# Reshaping a nanobody against a Pleionea thioredoxin

The target was a thiol-disulfide isomerase/thioredoxin from Pleionea, possibly one domain of it: MCLIFFAFLSIQGCDRTVDDSQFYLLNGEQKRLSDYSDGWLLINFWAEWCKPCLEEVPELNEVYHAEAELGASLLAFSYDPVDNEQLAAAKDKFNIQYPIVATDPSPVVPFKRPAKLPAMLFISPQGEVFGPLYGKQDIHTIRKAIKQIKQTE

The starting nanobody, numbered sequentially along its chain, was: QVQLQESGGGSVQAGGSLRLSCVASGSTFGIEATDWYRQAPGKQRELVAGITRGGRTFYGDFVKGRFTISRDNAKNTVYLQMDSLKPEDTAVYYCAAWKQVSDDGSDQYWGHGTQVTVSS

Modelled complex:
Amino acid sequence: MCLIFFAFLSIQGCDRTVDDSQFYLLNGEQKRLSDYSDGWLLINFWAEWCKPCLEEVPELNEVYHAEAELGASLLAFSYDPVDNEQLAAAKDKFNIQYPIVATDPSPVVPFKRPAKLPAMLFISPQGEVFGPLYGKQDIHTIRKAIKQIKQTE
Amino acid sequence: QVQLQESGGGSVQAGGSLRLSCVASGSTFGIEATDWYRQAPGKQRELVAGITRGGRTFYGDFVKGRFTISRDNAKNTVYLQMDSLKPEDTAVYYCAAWKQVSDDGSDQYWGHGTQVTVSS
């Protein structure tokens, strides 16, 4: 049903008035993208086989612990459809402290897998999607990216 | 720098089998994972199967045990065995490989694709 809202920068129509997203965190919580509209939402794409993705984990743990200061929430999105038990094991093995989106049930989200890893999408409080920004990120590069996005609005 | 060549596509009747091959050449050291994707006309490309350097495998939801990915390291070849084929499996099948290209990131490399046609 067409409703009068938007959820993507390049889409100017009214057919995005309802948040159709749905996903679960590994801890079992059900979420929608609109649950994060109080600030920015950072979507980190990663895979267990991706060495630079694993190398950025300590920096992303710092981002997670500074969410209030940044005005942002961090979520990890598995590139591969590995099962939830394997994701939980990887979370422990690599000391990933930020939430990971479960792969089962399959997430319903308006974004696609990136062609480079690691990759980060930036979703504004208004639901606009920016990026991806490729490569390893830290609190300084993320703060800079948000500032640059705001300046181009 | 990494070249991928698919082969083994063709036409089969529903219920039949095909085995696709993806041969990697060039700078193949450091390949982290190799995947099969497919794309039918007018549809989005979708993941079929993947295999990591360590041998871990994963499959798209629609596979439902009908396809098997495997690797022969001596030949730098990744295979997709496709059994119980359905007309819905008709698509161009692409091999893709992930390789770390810098300390900062990994890039995905693509083959040219091989056509699979399943007639009812």

All structures and binding effects here were predicted by a model, and experiments might show something different.

## CDR3 and the neighbouring CDR2

The first candidate, D104S in the binder's CDR3, was predicted to leave binding about the same. Asp104 had rested against target Gly135 and hydrogen-bonded to the backbone of target Lys136. Serine gave up the packing but kept the hydrogen bonds, suggesting that the negative charge mattered little in this setting. The starting design remained the running best.

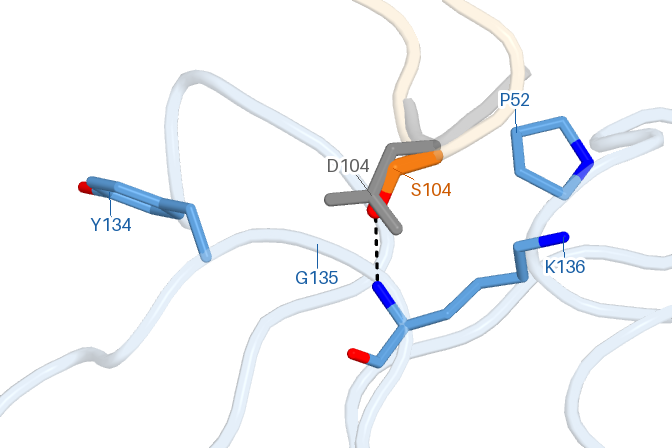
D104S is shown beside target Gly135 and Lys136, with the old side chain gray, the new one orange and the target's residues blue. The close-ups each come from a single predicted structure, whose polar contacts are dashed; the description keeps to bonds found in a majority of the models.

Next came W98S/Q108Y, also in CDR3, which was predicted to impair binding severely. Trp98 had spread across target Trp49, Tyr79, Ala115, Lys116 and Leu117, while Gln108 hydrogen-bonded to target Tyr79 and the Ala115 backbone. The candidate could not be placed reliably on the target and was dropped. Removing a broad hydrophobic surface, crowding a polar site with a ring, or both could have been responsible.

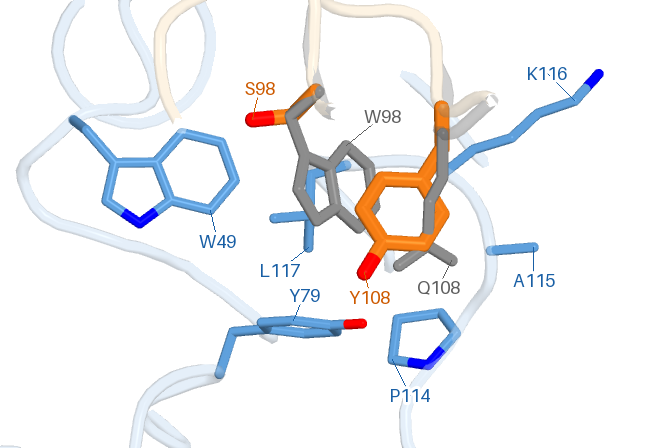
W98S/Q108Y is laid onto the earlier pose, among target Trp49, Tyr79 and Pro114 through Leu117.

R56N/D103F paired CDR2 with CDR3 and was predicted to be highly damaging. Arg56 had formed a salt bridge with target Glu48, and the backbone of Asp103 had hydrogen-bonded to target Lys136. Neutral asparagine could not replace a charge pair, but with no dependable model of the complex, neither substitution could be singled out. Neither was kept.

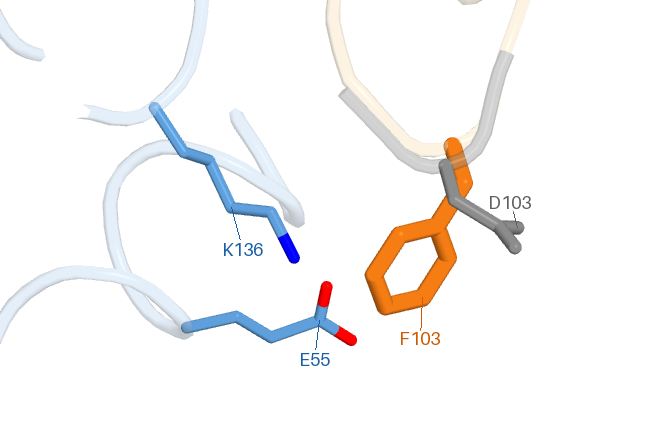
D103F is shown with target Glu55 and Lys136.

The adjacent CDR3 substitutions G105V/S106Y were predicted to improve binding. Gly105 had only grazed the target, whereas valine leaned on target Lys116. Tyr106 retained serine's backbone hydrogen bond to target Leu117 and added packing against target Trp49, Cys50 and Pro52.

Elsewhere, binder Leu47 reached target Arg113, binder Phe58 reached target Val82, and binder Asp104 gained a salt bridge to target Lys136, although binder Gln100 eased away from target Pro52. The larger side chains probably helped by burying more nonpolar surface, though their shares could not be separated. This candidate became the running best.

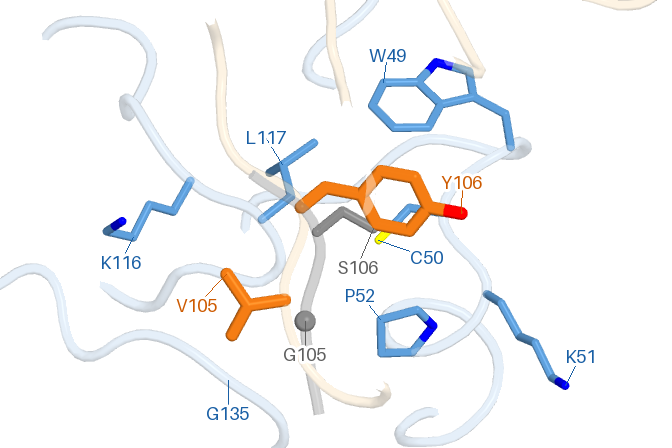
G105V/S106Y is shown among target Trp49, Cys50, Pro52, Lys116 and Leu117.

## The loops facing target Trp49, Asp80 and Lys136

In CDR1, E32S/D35S was predicted to impair binding sharply. Glu32 had lain against target Trp49, while Asp35 only brushed target Tyr79. The candidate shortened both side chains and removed two negative charges, and no convincing bound arrangement emerged. The sparse earlier contacts did not explain so large a loss, and both acids stayed.

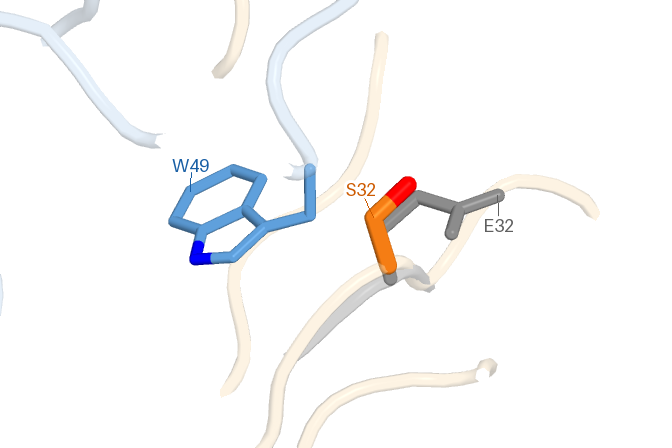
E32S is shown next to target Trp49.

D35F/F58N, spanning CDR1 and CDR2, was predicted to be very damaging. Phe58 had covered target Asp80, Pro81 and Val82, whereas asparagine hydrogen-bonded to target Gln86. The new Phe35 made little contact. Binder Tyr37, Leu47 and Asp61 also lost their respective contacts with target Tyr79, Arg113 and Ser106. A bulky ring at position 35 may have displaced this face of the nanobody, and the pair was discarded.

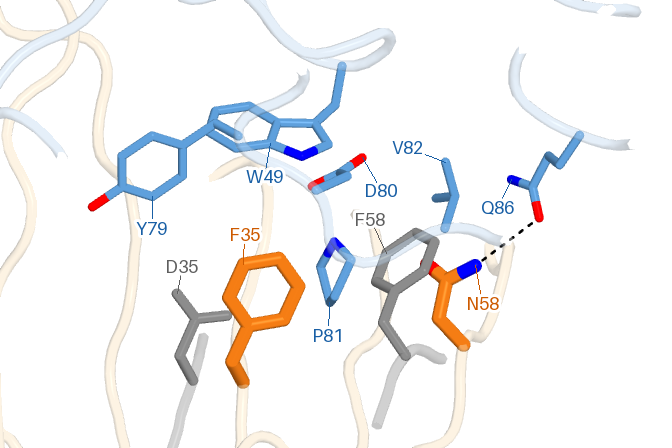
D35F/F58N is shown with target Trp49, Tyr79 through Val82, and Gln86.

With R56P/D104S, the prediction was for impaired binding. Two salt bridges disappeared, from binder Arg56 to target Glu48 and from binder Asp104 to target Lys136, and neither replacement made firm contact. D104S had been tolerated alone, but that was before Asp104 acquired its salt bridge, so the proline could not simply take the blame. The running best stood.

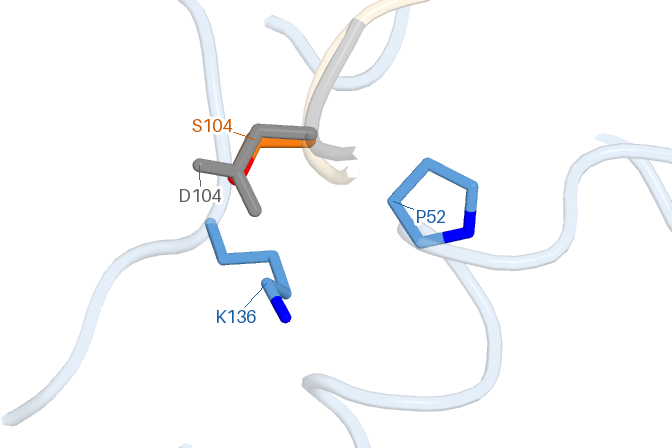
D104S is shown near target Pro52 and Lys136.

Back in CDR3, Y106Q/D107G was predicted to impair binding greatly. It removed the ring that had met target Trp49, Cys50 and Pro52, along with an aspartate that had packed against target Lys116 and paired with its charge. Glycine may also have loosened the loop. The candidate's position on the target was too uncertain to check these ideas, and it was set aside.

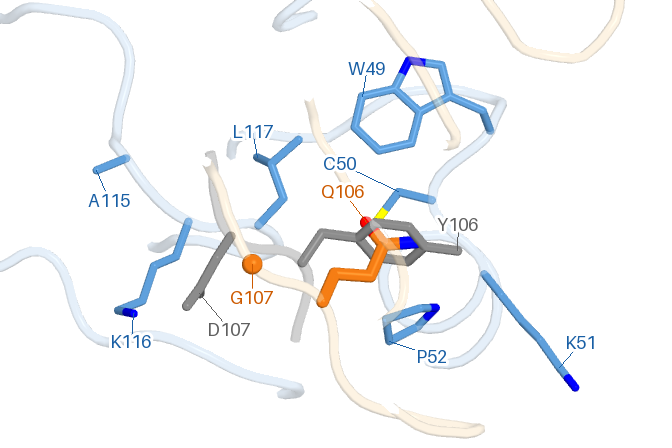
Y106Q/D107G is overlaid on the earlier pose, beside target Trp49, Cys50, Pro52 and Lys116.

A33K/F58N, in CDR1 and CDR2, was predicted to be advantageous. Lys33 preserved alanine's contact with target Trp49 and added a salt bridge to target Asp80. Asn58 only skimmed the patch that phenylalanine had covered. Binder Gln108 gained packing against target Ala115, while binder Leu47 and Asp61 lost contacts with target Arg113 and Ser106.

Lysine seemed well suited here, with a hydrocarbon stem for the aromatic ring and a charged tip for the acid, though it was not tested alone. The result also cast suspicion on D35F in the earlier pairing with F58N. Both A33K and F58N joined the running best.

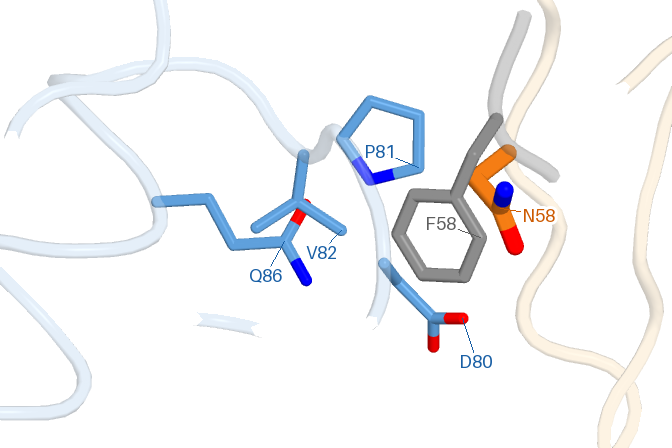
F58N is shown with target Asp80, Pro81, Val82 and Gln86.

## Around target Trp49, Pro52 and Lys116

The CDR3 candidate Q100M/Y106W was predicted to be severely damaging. Gln100 had made only glancing contact with target Pro52, while Tyr106 had sat against target Trp49, Cys50 and Pro52. No trustworthy complex was obtained. Tryptophan may have been too large for the tyrosine's site, although the methionine could have contributed, and neither went forward.

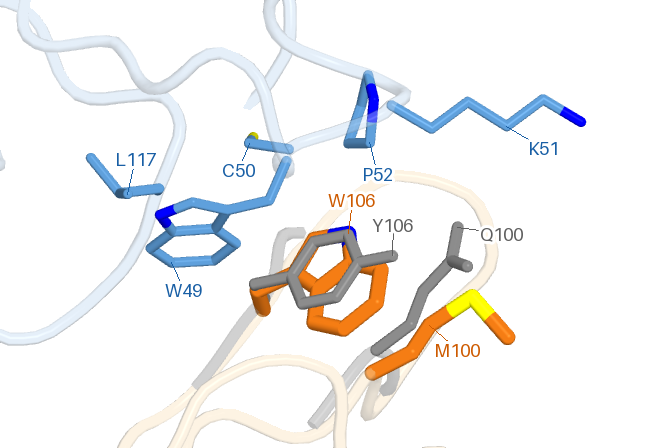
Q100M/Y106W is shown beside target Trp49 through Pro52 and Leu117.

K33R/D107E, in CDR1 and CDR3, was predicted to impair binding heavily. Yet Arg33 still met target Trp49 and Asp80, and Glu107 kept both packing and a salt bridge with target Lys116. Binder Gln108 lost its packing against target Ala115, but an unfavorable approach between binder Asp35 and target Asp80 also vanished. These contacts did not account for the size of the loss, and the running best was unchanged.

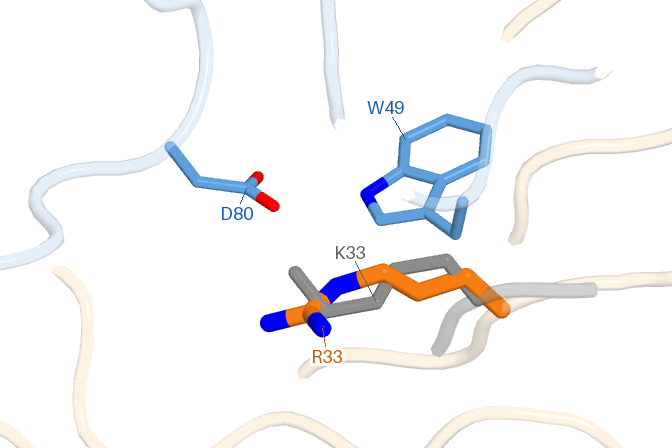
K33R is shown with target Trp49 and Asp80.

T52P/D107E was predicted to be tolerated, with no clear gain or loss. In CDR2, proline loosened threonine's contact with target Trp49, and binder Arg56 lost its salt bridge to target Glu48, so neither contact appeared essential. Glu107 again held target Lys116. That pointed toward K33R, alone or in combination, as the previous candidate's problem. Neither T52P nor D107E was adopted.

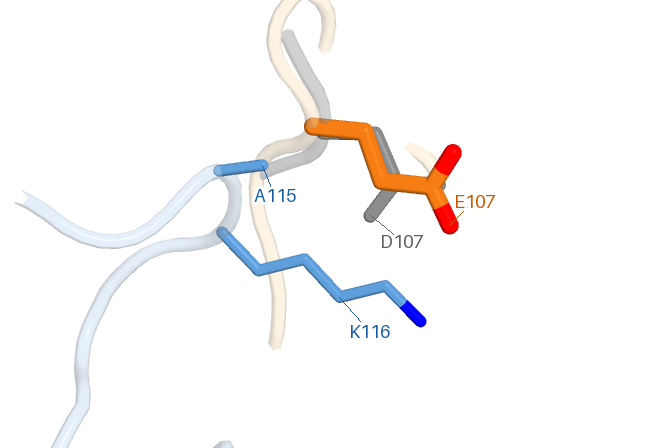
D107E is shown beside target Ala115 and Lys116.

A single substitution, Y106K, was predicted to be strongly damaging. Lysine replaced the ring against target Trp49, Cys50 and Pro52 with a flexible, charged chain, and the nanobody no longer had a well-defined placement. This isolated position 106 and suggested that tyrosine's shape suited that largely nonpolar patch, in line with the glutamine and tryptophan candidates. Tyrosine stayed.

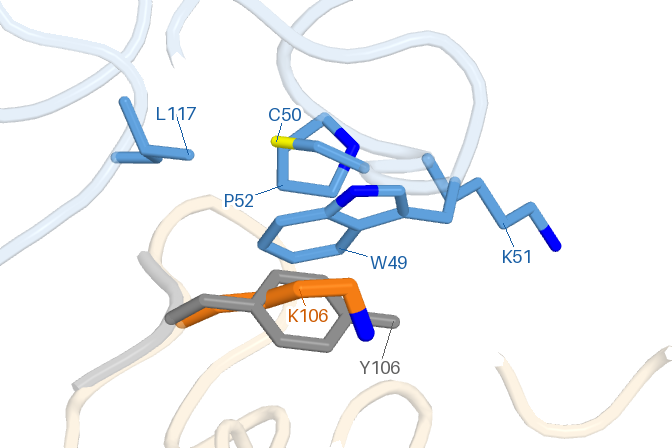
Y106K is shown with target Trp49 through Pro52 and Leu117.

Q100W/V105L enlarged two CDR3 side chains and was predicted to impair binding. Trp100 found no lasting contact where glutamine had brushed target Pro52, and Leu105 merely kept valine's partner, target Lys116. The extra bulk apparently bought no new interaction, and the pair was left behind.

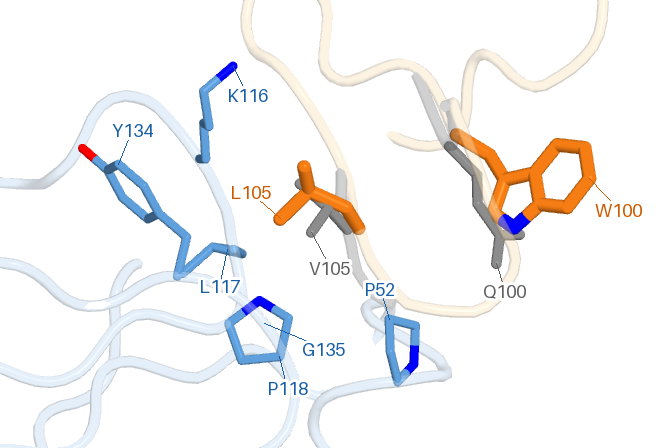
Q100W/V105L is shown among target Pro52, Lys116, Leu117 and Pro118.

W98L, in CDR3, was predicted to improve binding. Leucine stayed against target Trp49 and Tyr79 but gave up tryptophan's contacts with target Ala115, Lys116 and Leu117. Meanwhile, target Arg113 gained a salt bridge with binder Asp35 and a hydrogen bond with binder Tyr37, at the price of approaching the positive binder Lys33. The smaller side chain may have made room for this polar network while preserving hydrophobic contact that serine could not have supplied. The substitution was kept.

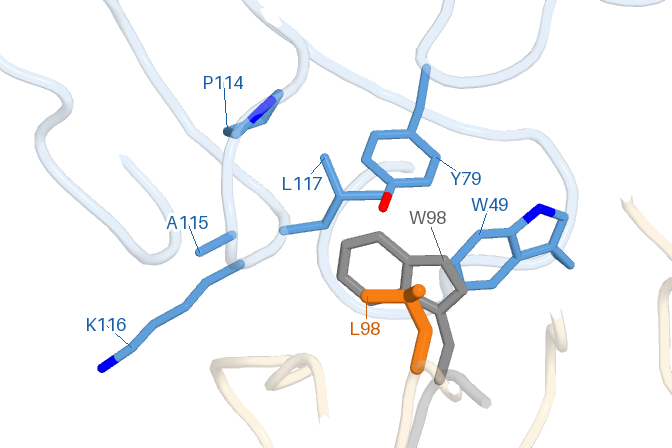
W98L is shown among target Trp49, Tyr79 and Pro114 through Leu117.

## The whole interface

The best design overall carried A33K/F58N/W98L/G105V/S106Y. Its interface was modelled with confidence, and it was predicted to bind far better than the starting nanobody.

Its sequence was: QVQLQESGGGSVQAGGSLRLSCVASGSTFGIEKTDWYRQAPGKQRELVAGITRGGRTNYGDFVKGRFTISRDNAKNTVYLQMDSLKPEDTAVYYCAALKQVSDDVYDQYWGHGTQVTVSS

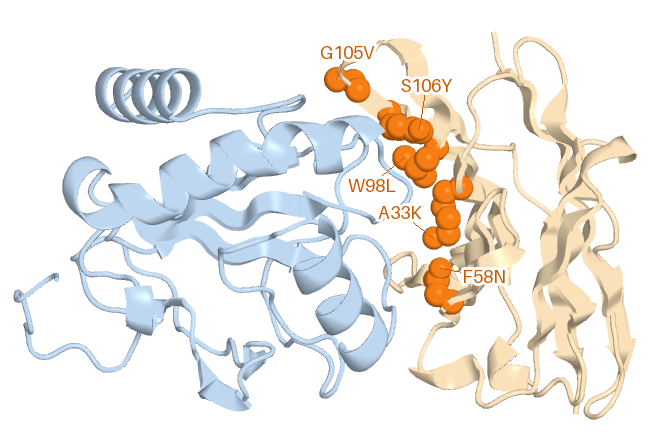
The whole final complex is shown with the target pale blue, the binder pale orange and the side chains that differ from the start as orange spheres.

So what did this target want? The predictions favored well-fitted packing around its Trp49. On the binder, that meant tyrosine at 106, a medium-sized hydrophobic residue at 98, and lysine at 33, which also reached target Asp80. They favored valine at 105 and an acid at 107 beside target Lys116, with binder Tyr106 and Gln108 holding the backbone of target Leu117 and Ala115. Binder Asp35 and Tyr37 supplied polar partners for target Arg113, while position 58 did not need an aromatic ring.

The predictions argued most directly against lysine at binder position 106. With less certainty, because the substitutions came in pairs, they also disfavored glutamine or tryptophan there, serine at 98, arginine at 33, replacing Arg56 or the CDR1 acids, and adding bulk at 100. Fit appeared to matter more than size, and keeping a charge did not guarantee keeping the predicted binding.